# Reading a minibinder's interface with a DUF493 domain-containing protein

The starting design was a 74-residue helical minibinder that laid its third and fourth helices across the strands and neighbouring loops of its target, a DUF493 domain-containing protein.

Target sequence: MEEKKINKKIEFTDIPEGTSTDIYANLKEKLESVEKFPGVYNFKFIITGGREKIDELRTILPYDEFIEQPSKTGKYVSITVKKQMQNADEVIAIYKSAGNISGIMTL

Starting binder: SLSRKARLRIGRLARKFGRENVGPKEGERYFNILSKATESEAFRFLKVIRQRHSRSPAADDLIIEALNVIDKAQ

Modelled complex:
């Protein structure tokens, strides 16, 4: 099979169509295929809704350094957290907790 | 919704990233996807790029630059 046919279309099936527990099963497979555990994982979050939402994320990650990078108008804030993780399940647990914050996007 | 100018700029940023970090064919594929994307599709595809290139500082730079384009297109 030619490489172009494999990459011909990025499937938008990774976009959640609503709340589903299966979205994390797909994420686990992707993490295990591209990451090395144990190791440092780079969490990236995109937050809208200002400092209040960032403070909510801080309650989930109280001891980690946040590298904050606001967009030019401040509508979005990119937050990067470099954290030693033992396995994909630990990463997913953090994504599940963060996903409860309205206005957050996990990358 | 993203303007045509914003979609093209995001597409060109992703083309540059793909060309420099993967190859010219991947750069063109990223351009073709992102130059046609709605705002929500752009965020979803940026997530795909981040997951594929999770160890790349250049992918993180692309995401930040794309956010700035999306922010200014509002």
């Amino acid at each position: 099979m030619e490489e172009k046919k494999i990459n011909k279309k990025i499937e938008f099936t990774d976009i959640p169509e609503g709340t589903s527990t299966d979205i994390y099963a797909n994420l686990k497979e992707k993490l295990e295929s591209v990451e090395k555990f144990p190791g440092v994982y780079n969490f990236k979050f995109i937050i809208t809704g200002g400092r209040e939402k960032i403070d909510e994320l801080r309650t989930i990650l109280p001891y980690d350094e946040f590298i904050e990078q606001p967009s030019k108008t401040g509508k979005y804030v990119s937050i990067t957290v470099k954290k030693q993780m033992q396995n994909a399940d630990e990463v997913i647990a953090i994504y599940k907790s963060a996903g409860n914050i309205s206005g957050i996007m996990t990358l | 919704s993203l303007s045509r100018k914003a979609r093209l700029r995001i597409g060109r940023l992703a083309r540059k990233f793909g060309r420099e970090n993967v190859g010219p064919k991947e750069g063109e594929r990223y351009f073709n996807i992102l130059s046609k994307a709605t705002e929500s599709e752009a965020f979803r595809f940026l997530k795909v790029i981040r997951q594929r290139h999770s160890r790349s500082p250049a992918a993180d730079d692309l995401i930040i630059e794309a956010l700035n384009v999306i922010d200014k297109a509002q």

Binder Phe43, Leu67 and Ile70 gathered around target Tyr76, while binder Asp71 hydrogen-bonded to the loop holding target Ser71, Lys72 and Thr73. Below, residues belong to the binder unless marked as the target's. All structures and mutation effects were computed predictions, not measurements.

## Mutant 1

With p.Val48Met/p.Ser54Asp/p.Asp71Phe, computed binding went down. No reliable placement emerged, so any explanation rests on the old contacts. Phenylalanine could not supply the hydrogen bonds of Asp71 in helix 4, and an aspartate in the loop may have repelled target Glu35, the former partner of Ser54. Val48 in helix 3 had made no consistent contact.

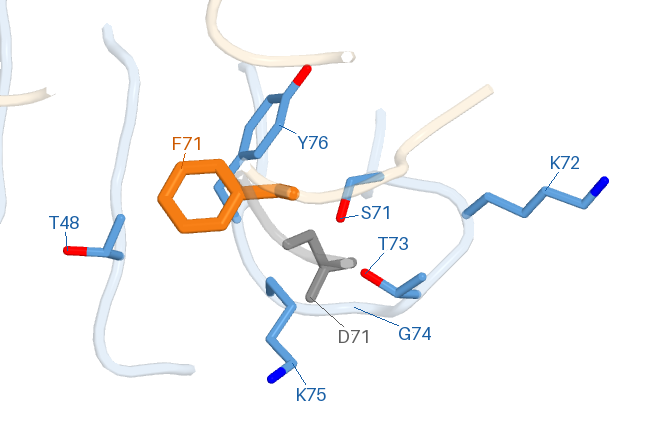
The site of p.Asp71Phe, with the old side chain gray, the new one orange and target residues, including Ser71, Thr73 and Tyr76, blue. Here and below, any dashes link polar atoms that lie close in one sampled model; the discussion ignores those that don't recur across predictions.

## Mutant 2

The p.Arg29Gln/p.Ile70Val/p.Asp71Asn mutant was predicted to bind about as well as the start, which was retained. In a shifted pose, Val70 still leaned on target Tyr76, and Asn71 kept the hydrogen bond to target Thr73 while losing the others. A similarly shaped neutral residue thus seemed acceptable at 71 in this combination. Position 29, in helix 2, stayed clear of the interface.

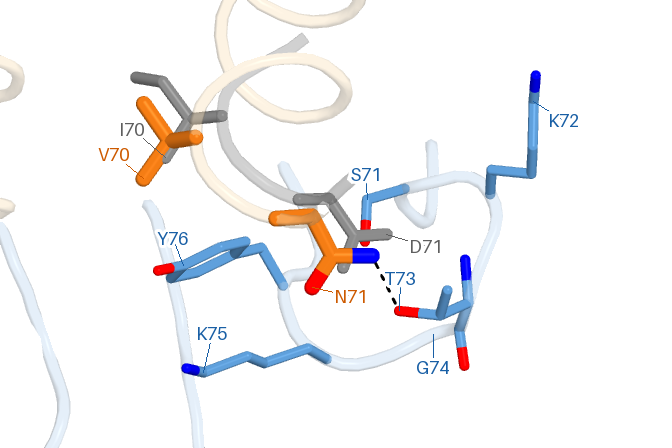
Mutations p.Asp71Asn/p.Ile70Val beside target Ser71, Thr73 and Tyr76.

## Mutant 3

Computed binding fell sharply with p.Arg44Phe/p.Ile63Trp. Arg44 in helix 3 had rested against target Phe12, and Ile63 in helix 4 against target Leu107. Tryptophan may have been too bulky there, but the mutant's placement was uncertain and either mutation could have been responsible.

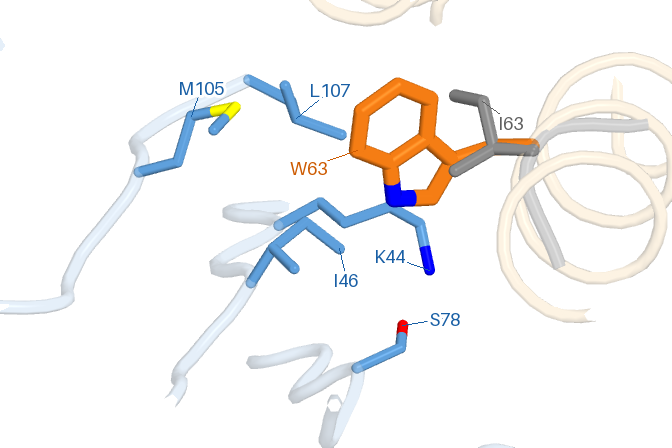
Mutation p.Ile63Trp, laid onto the earlier pose, near target Lys44, Ile46 and Leu107.

## Mutant 4

The pair p.Phe43Asp/p.Leu67Trp was predicted to bind far worse. Together, Phe43 in helix 3 and Leu67 in helix 4 had covered target Ile46, Tyr76 and Met105. Burying a charge on that greasy patch would probably be costly, and tryptophan might crowd it, though there was no dependable pose to check.

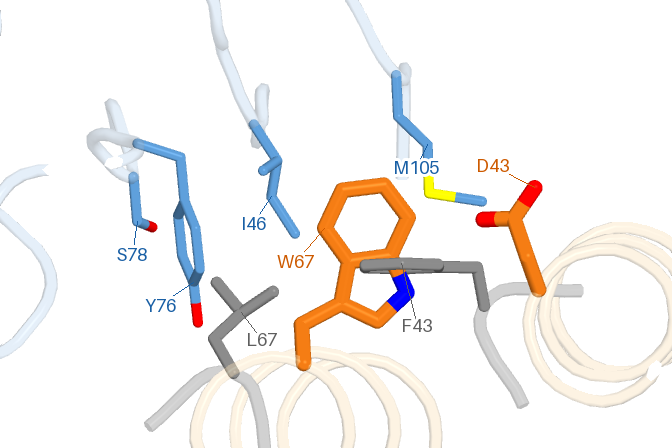
Mutations p.Phe43Asp/p.Leu67Trp with target Ile46, Tyr76 and Met105.

## Mutant 5

On its own, p.Asp71Ala sent computed binding far down. The binder no longer had a well-defined position. Aspartate had hydrogen-bonded to target Ser71 and Thr73 and to the backbone of that loop, which alanine's methyl group cannot do. This suggested that the polar network helped anchor helix 4.

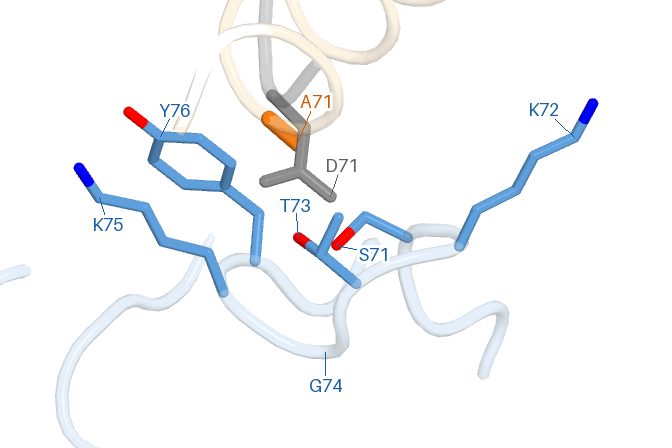
Mutation p.Asp71Ala facing target Ser71, Lys72 and Thr73.

## Mutant 6

For p.Lys25Tyr/p.Ile70Tyr, the prediction was weaker binding, so the start remained the best design so far. Lys25 in helix 2 had no regular partner, whereas Ile70 had touched target Tyr76. An aromatic ring may have fitted less easily than isoleucine or valine, but the unresolved pose left that open.

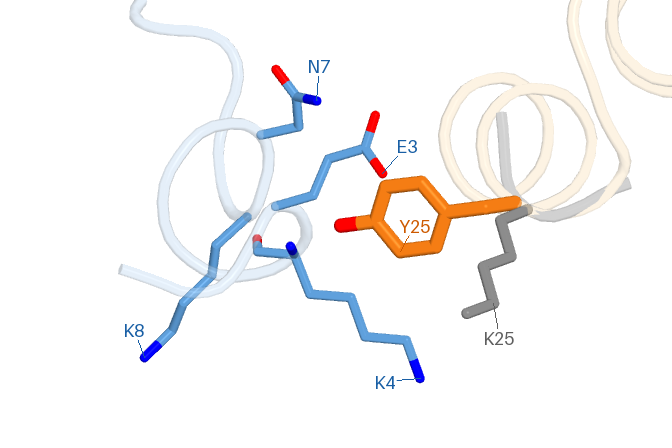
Mutation p.Lys25Tyr, laid onto the earlier pose, with target Glu3, Lys4, Asn7 and Lys8.

## Mutant 7

With p.Arg50Trp/p.Ile64Asn/p.Lys72Glu, computed binding went up greatly, and all three mutations were carried forward. In helix 3, Trp50 gave up arginine's hydrogen bond to the backbone of target Asn42 but spread its ring over target Asn42, Lys44 and Leu107. In helix 4, Ile64 had only grazed target Gln69 and Ser78, whereas Asn64 hydrogen-bonded to both and to target Lys44.

Binder Lys72 had sat near the target's own Lys72, and glutamate turned that like-charge pairing into a salt bridge. The pose also shifted, bringing Phe43 onto target Ile46 and Asp60 into a salt bridge with target Lys44. Each mutation plausibly helped, but their shares could not be separated.

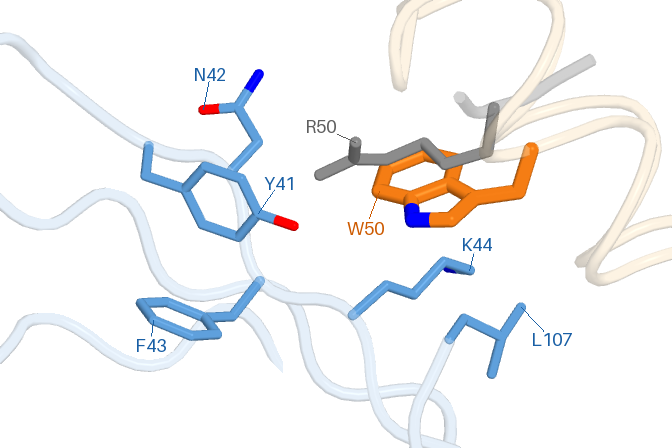
Mutation p.Arg50Trp among target Asn42, Lys44 and Leu107.

## Mutant 8

Computed binding held level with p.Arg29Glu, which was not kept. Neither side chain engaged the target, probably explaining why charge reversal mattered little. A shift in pose traded contacts elsewhere: Leu46 reached target Leu107, for example, while Lys47 lost its hydrogen bond to the backbone of target Thr106.

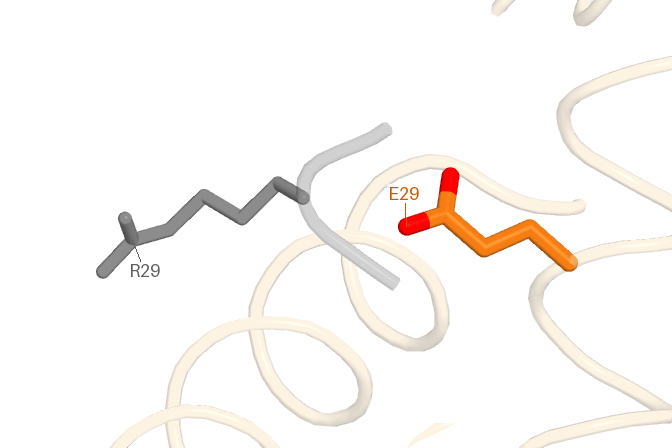
Mutation p.Arg29Glu, with the old binder laid onto the new pose and no target residue near enough to draw.

## Mutant 9

The p.Lys47Met mutant was predicted to bind much like the best design so far, and lysine stayed. Lys47 in helix 3 had lain against target Met105 and Leu107 and bonded to the backbone of target Thr106. Methionine instead nestled against target Lys44, Ile46, Thr106 and Leu107, while Ile63 lost contacts as the pose moved. The gains and losses apparently cancelled.

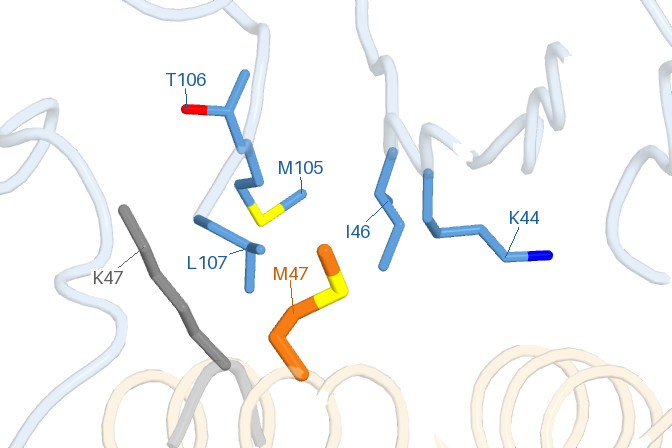
Mutation p.Lys47Met near target Ile46, Met105, Thr106 and Leu107.

## Mutant 10

Computed binding rose with p.Arg29Tyr/p.Ser54Arg, making this the best design so far. Ser54 in the loop had by then no steady partner. Arginine reached target Tyr41 and Asn42, hydrogen-bonding to the tyrosine and to the backbone of target Asn42 and Leu107. Its length and hydrogen-bond donors offered the likelier explanation, since Tyr29 made no lasting contact, although neither mutation was tested alone.

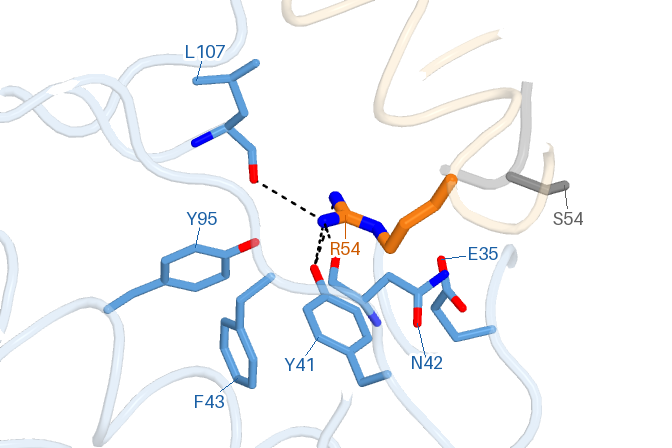
Mutation p.Ser54Arg with target Tyr41, Asn42, Tyr95 and Leu107.

## Mutant 11

The p.Arg55Gly mutant was predicted to bind better and was carried forward. Arg55 had only brushed target Glu35, Val40 and Asn42, and glycine scarcely met target Asn42, so the contacts did not explain the gain. Glycine's backbone freedom may have eased the loop beside Arg54.

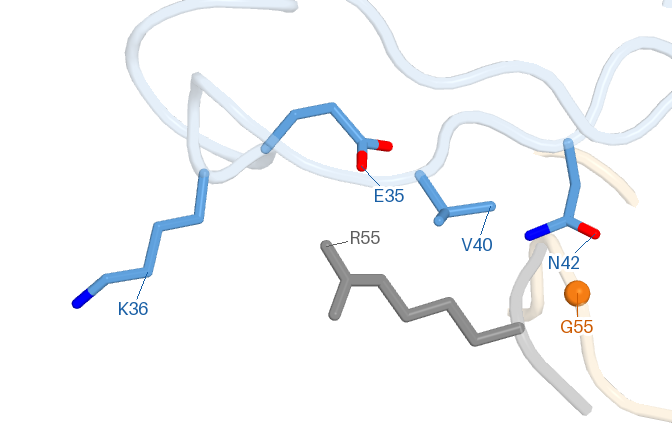
Mutation p.Arg55Gly near target Glu35, Val40 and Asn42.

## Mutant 12

After p.Arg54Ser/p.Glu72Ser, computed binding dropped steeply. Ser54 lost arginine's hydrogen bonds, which by then included one to target Tyr95, and Ser72 lost the salt bridge to target Lys72. Serine seemed too short to do either job, and it also lacked the charges.

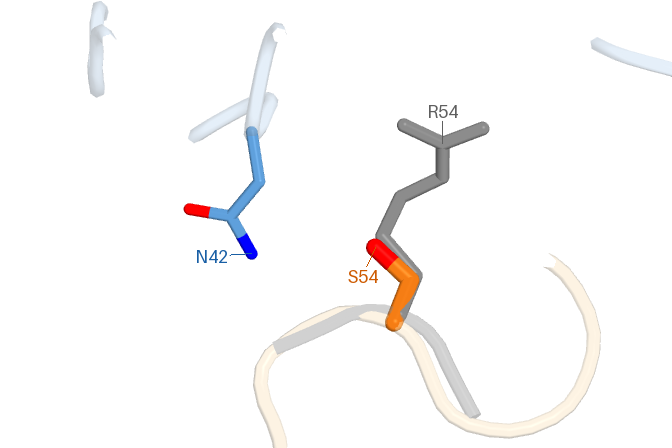
Mutation p.Arg54Ser beside target Asn42, with the old binder laid onto the new pose.

## Mutant 13

The combination p.Glu39Phe/p.Gly55Gln was predicted to bind worse. In helix 3, Phe39 exchanged glutamate's hydrogen bond to target Tyr76 for glancing contact with target Phe12 and Tyr76. Gln55 gained a hydrogen bond to target Asn42, apparently too little to offset losing the glutamate, the glycine or both.

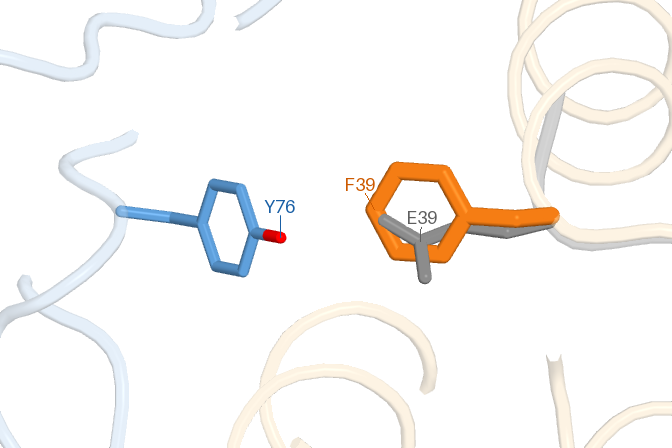
Mutation p.Glu39Phe beside target Tyr76, with the old binder laid onto the new pose.

## Mutant 14

Computed binding declined with p.Gly55Met/p.Leu67Phe/p.Glu72Gln. Met55 settled against target Asn42 and Phe67 extended to target Met105, but Glu39 and Phe43 lost their hold on target Tyr76, perhaps displaced by the larger ring. Neutral Gln72 still touched target Lys72 but could not form the salt bridge.

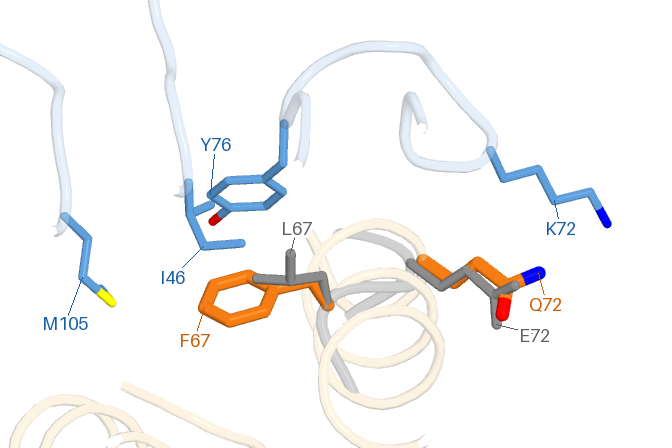
Mutations p.Leu67Phe/p.Glu72Gln near target Ile46, Lys72, Tyr76 and Met105, with the old binder laid onto the new pose.

## Mutant 15

The p.Trp50Ser/p.Gly55Gln/p.Asp71Leu mutant was predicted to bind much worse. Ser50 left behind most of tryptophan's contact with target Lys44 and Leu107, and Gln55 found no partner. Leu71 touched target Tyr76 but lacked aspartate's hydrogen bonds, while Asn68 and Ile70 lost contacts in the shifted pose. Both helices seemed to have loosened their grip.

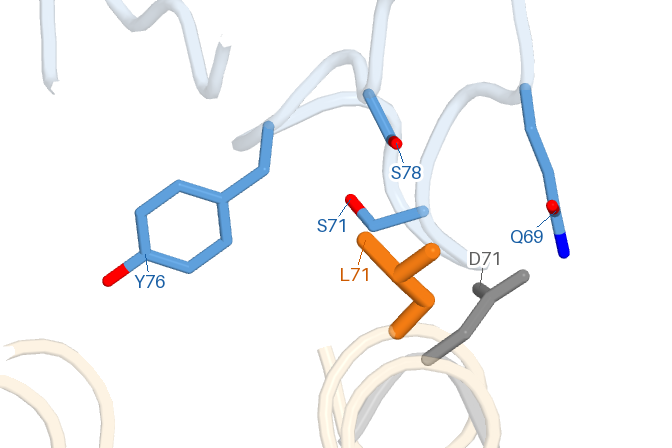
Mutation p.Asp71Leu near target Ser71 and Tyr76, with the old binder laid onto the new pose.

## Mutant 16

With p.Glu39Met/p.Leu67Phe/p.Asp71Thr, computed binding went far down. All three original residues had contacted target Tyr76, and no trustworthy pose remained. Threonine, though polar, may have lacked the geometry of aspartate or asparagine, but its effect was not isolated.

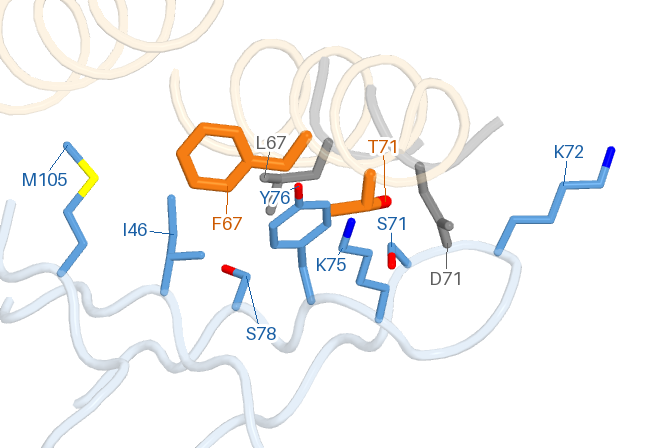
Mutations p.Leu67Phe/p.Asp71Thr, laid onto the earlier pose, with target Ile46, Ser71 and Tyr76.

## Mutant 17

The p.Glu72Asp mutation left computed binding essentially unchanged, and glutamate was retained. The shorter side chain no longer lay along target Lys72 but preserved the salt bridge in an adjusted pose, suggesting that charge mattered more than length.

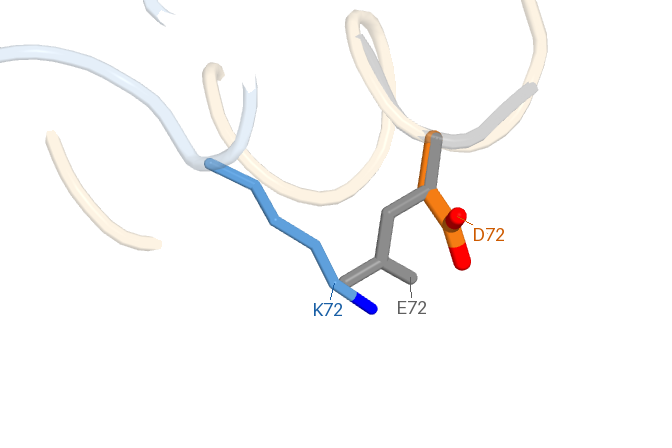
Mutation p.Glu72Asp beside target Lys72, with the old binder laid onto the new pose.

## Mutant 18

Weaker binding was predicted for p.Asn21Glu/p.Arg54Pro. Position 21 in helix 1 made no consistent contact before or after. Pro54 merely skimmed target Glu35 and had no hydrogen-bond donor, so the loss of arginine's network was the probable cause.

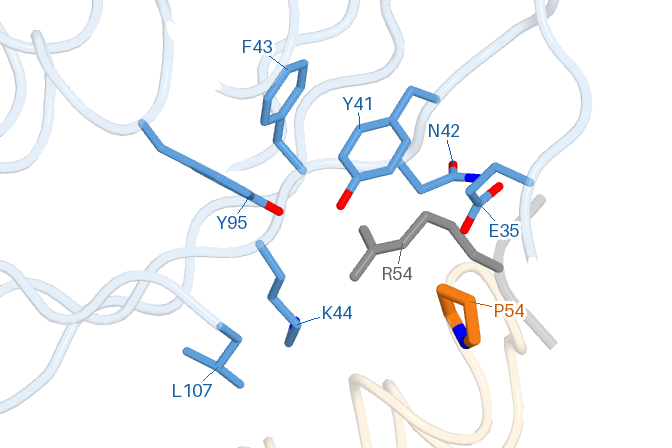
Mutation p.Arg54Pro with target Glu35, Tyr41, Asn42 and Tyr95.

## Mutant 19

Computed binding fell a long way with p.Arg54Lys/p.Glu72Pro. Lys54 still bonded to target Tyr41 and gained a salt bridge to target Glu35, but lost the bonds to target Asn42, Tyr95 and Leu107. Pro72 removed the salt bridge to target Lys72 and may have distorted the end of helix 4, since Asp71 and Gln74 also lost contacts.

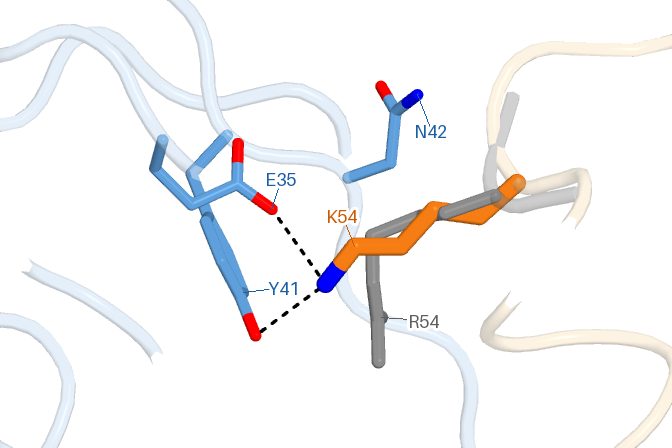
Mutation p.Arg54Lys near target Glu35, Tyr41 and Asn42, with the old binder laid onto the new pose.

## The best design and what the target wants

Mutant 11 was the best overall and was predicted to bind far better than the start. It carried p.Arg29Tyr/p.Arg50Trp/p.Ser54Arg/p.Arg55Gly/p.Ile64Asn/p.Lys72Glu.

Final binder: SLSRKARLRIGRLARKFGRENVGPKEGEYYFNILSKATESEAFRFLKVIWQRHRGSPAADDLINEALNVIDEAQ

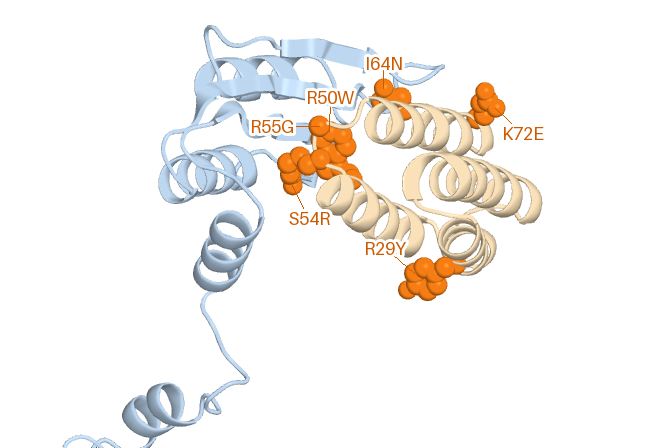
The whole final complex, with the target pale blue, the binder pale orange and side chains that differ from the start as orange spheres.

The predictions favored a hydrophobic centre of Phe43, Leu67 and Ile70 over target Ile46, Tyr76 and Met105, with Trp50 and either lysine or methionine at 47 against target Leu107. Around it they favored matched polar partners: Asp71 for the target's Ser71 to Thr73 loop, an acid at 72 for target Lys72, and Arg54, followed by glycine, for target Tyr41, Asn42 and Tyr95. Glu39, Asp60 and Asn64 completed the rim at target Tyr76, Lys44 and Ser78 respectively, though none was tested alone.

The clearest thing to avoid was stripping position 71 of its hydrogen bonds. With less certainty, because the mutations came in groups, the predictions also disfavored a charge at 43, aromatic bulk at 63, 67 or 70, replacement of Trp50 or Arg54, and loss of the negative charge at 72.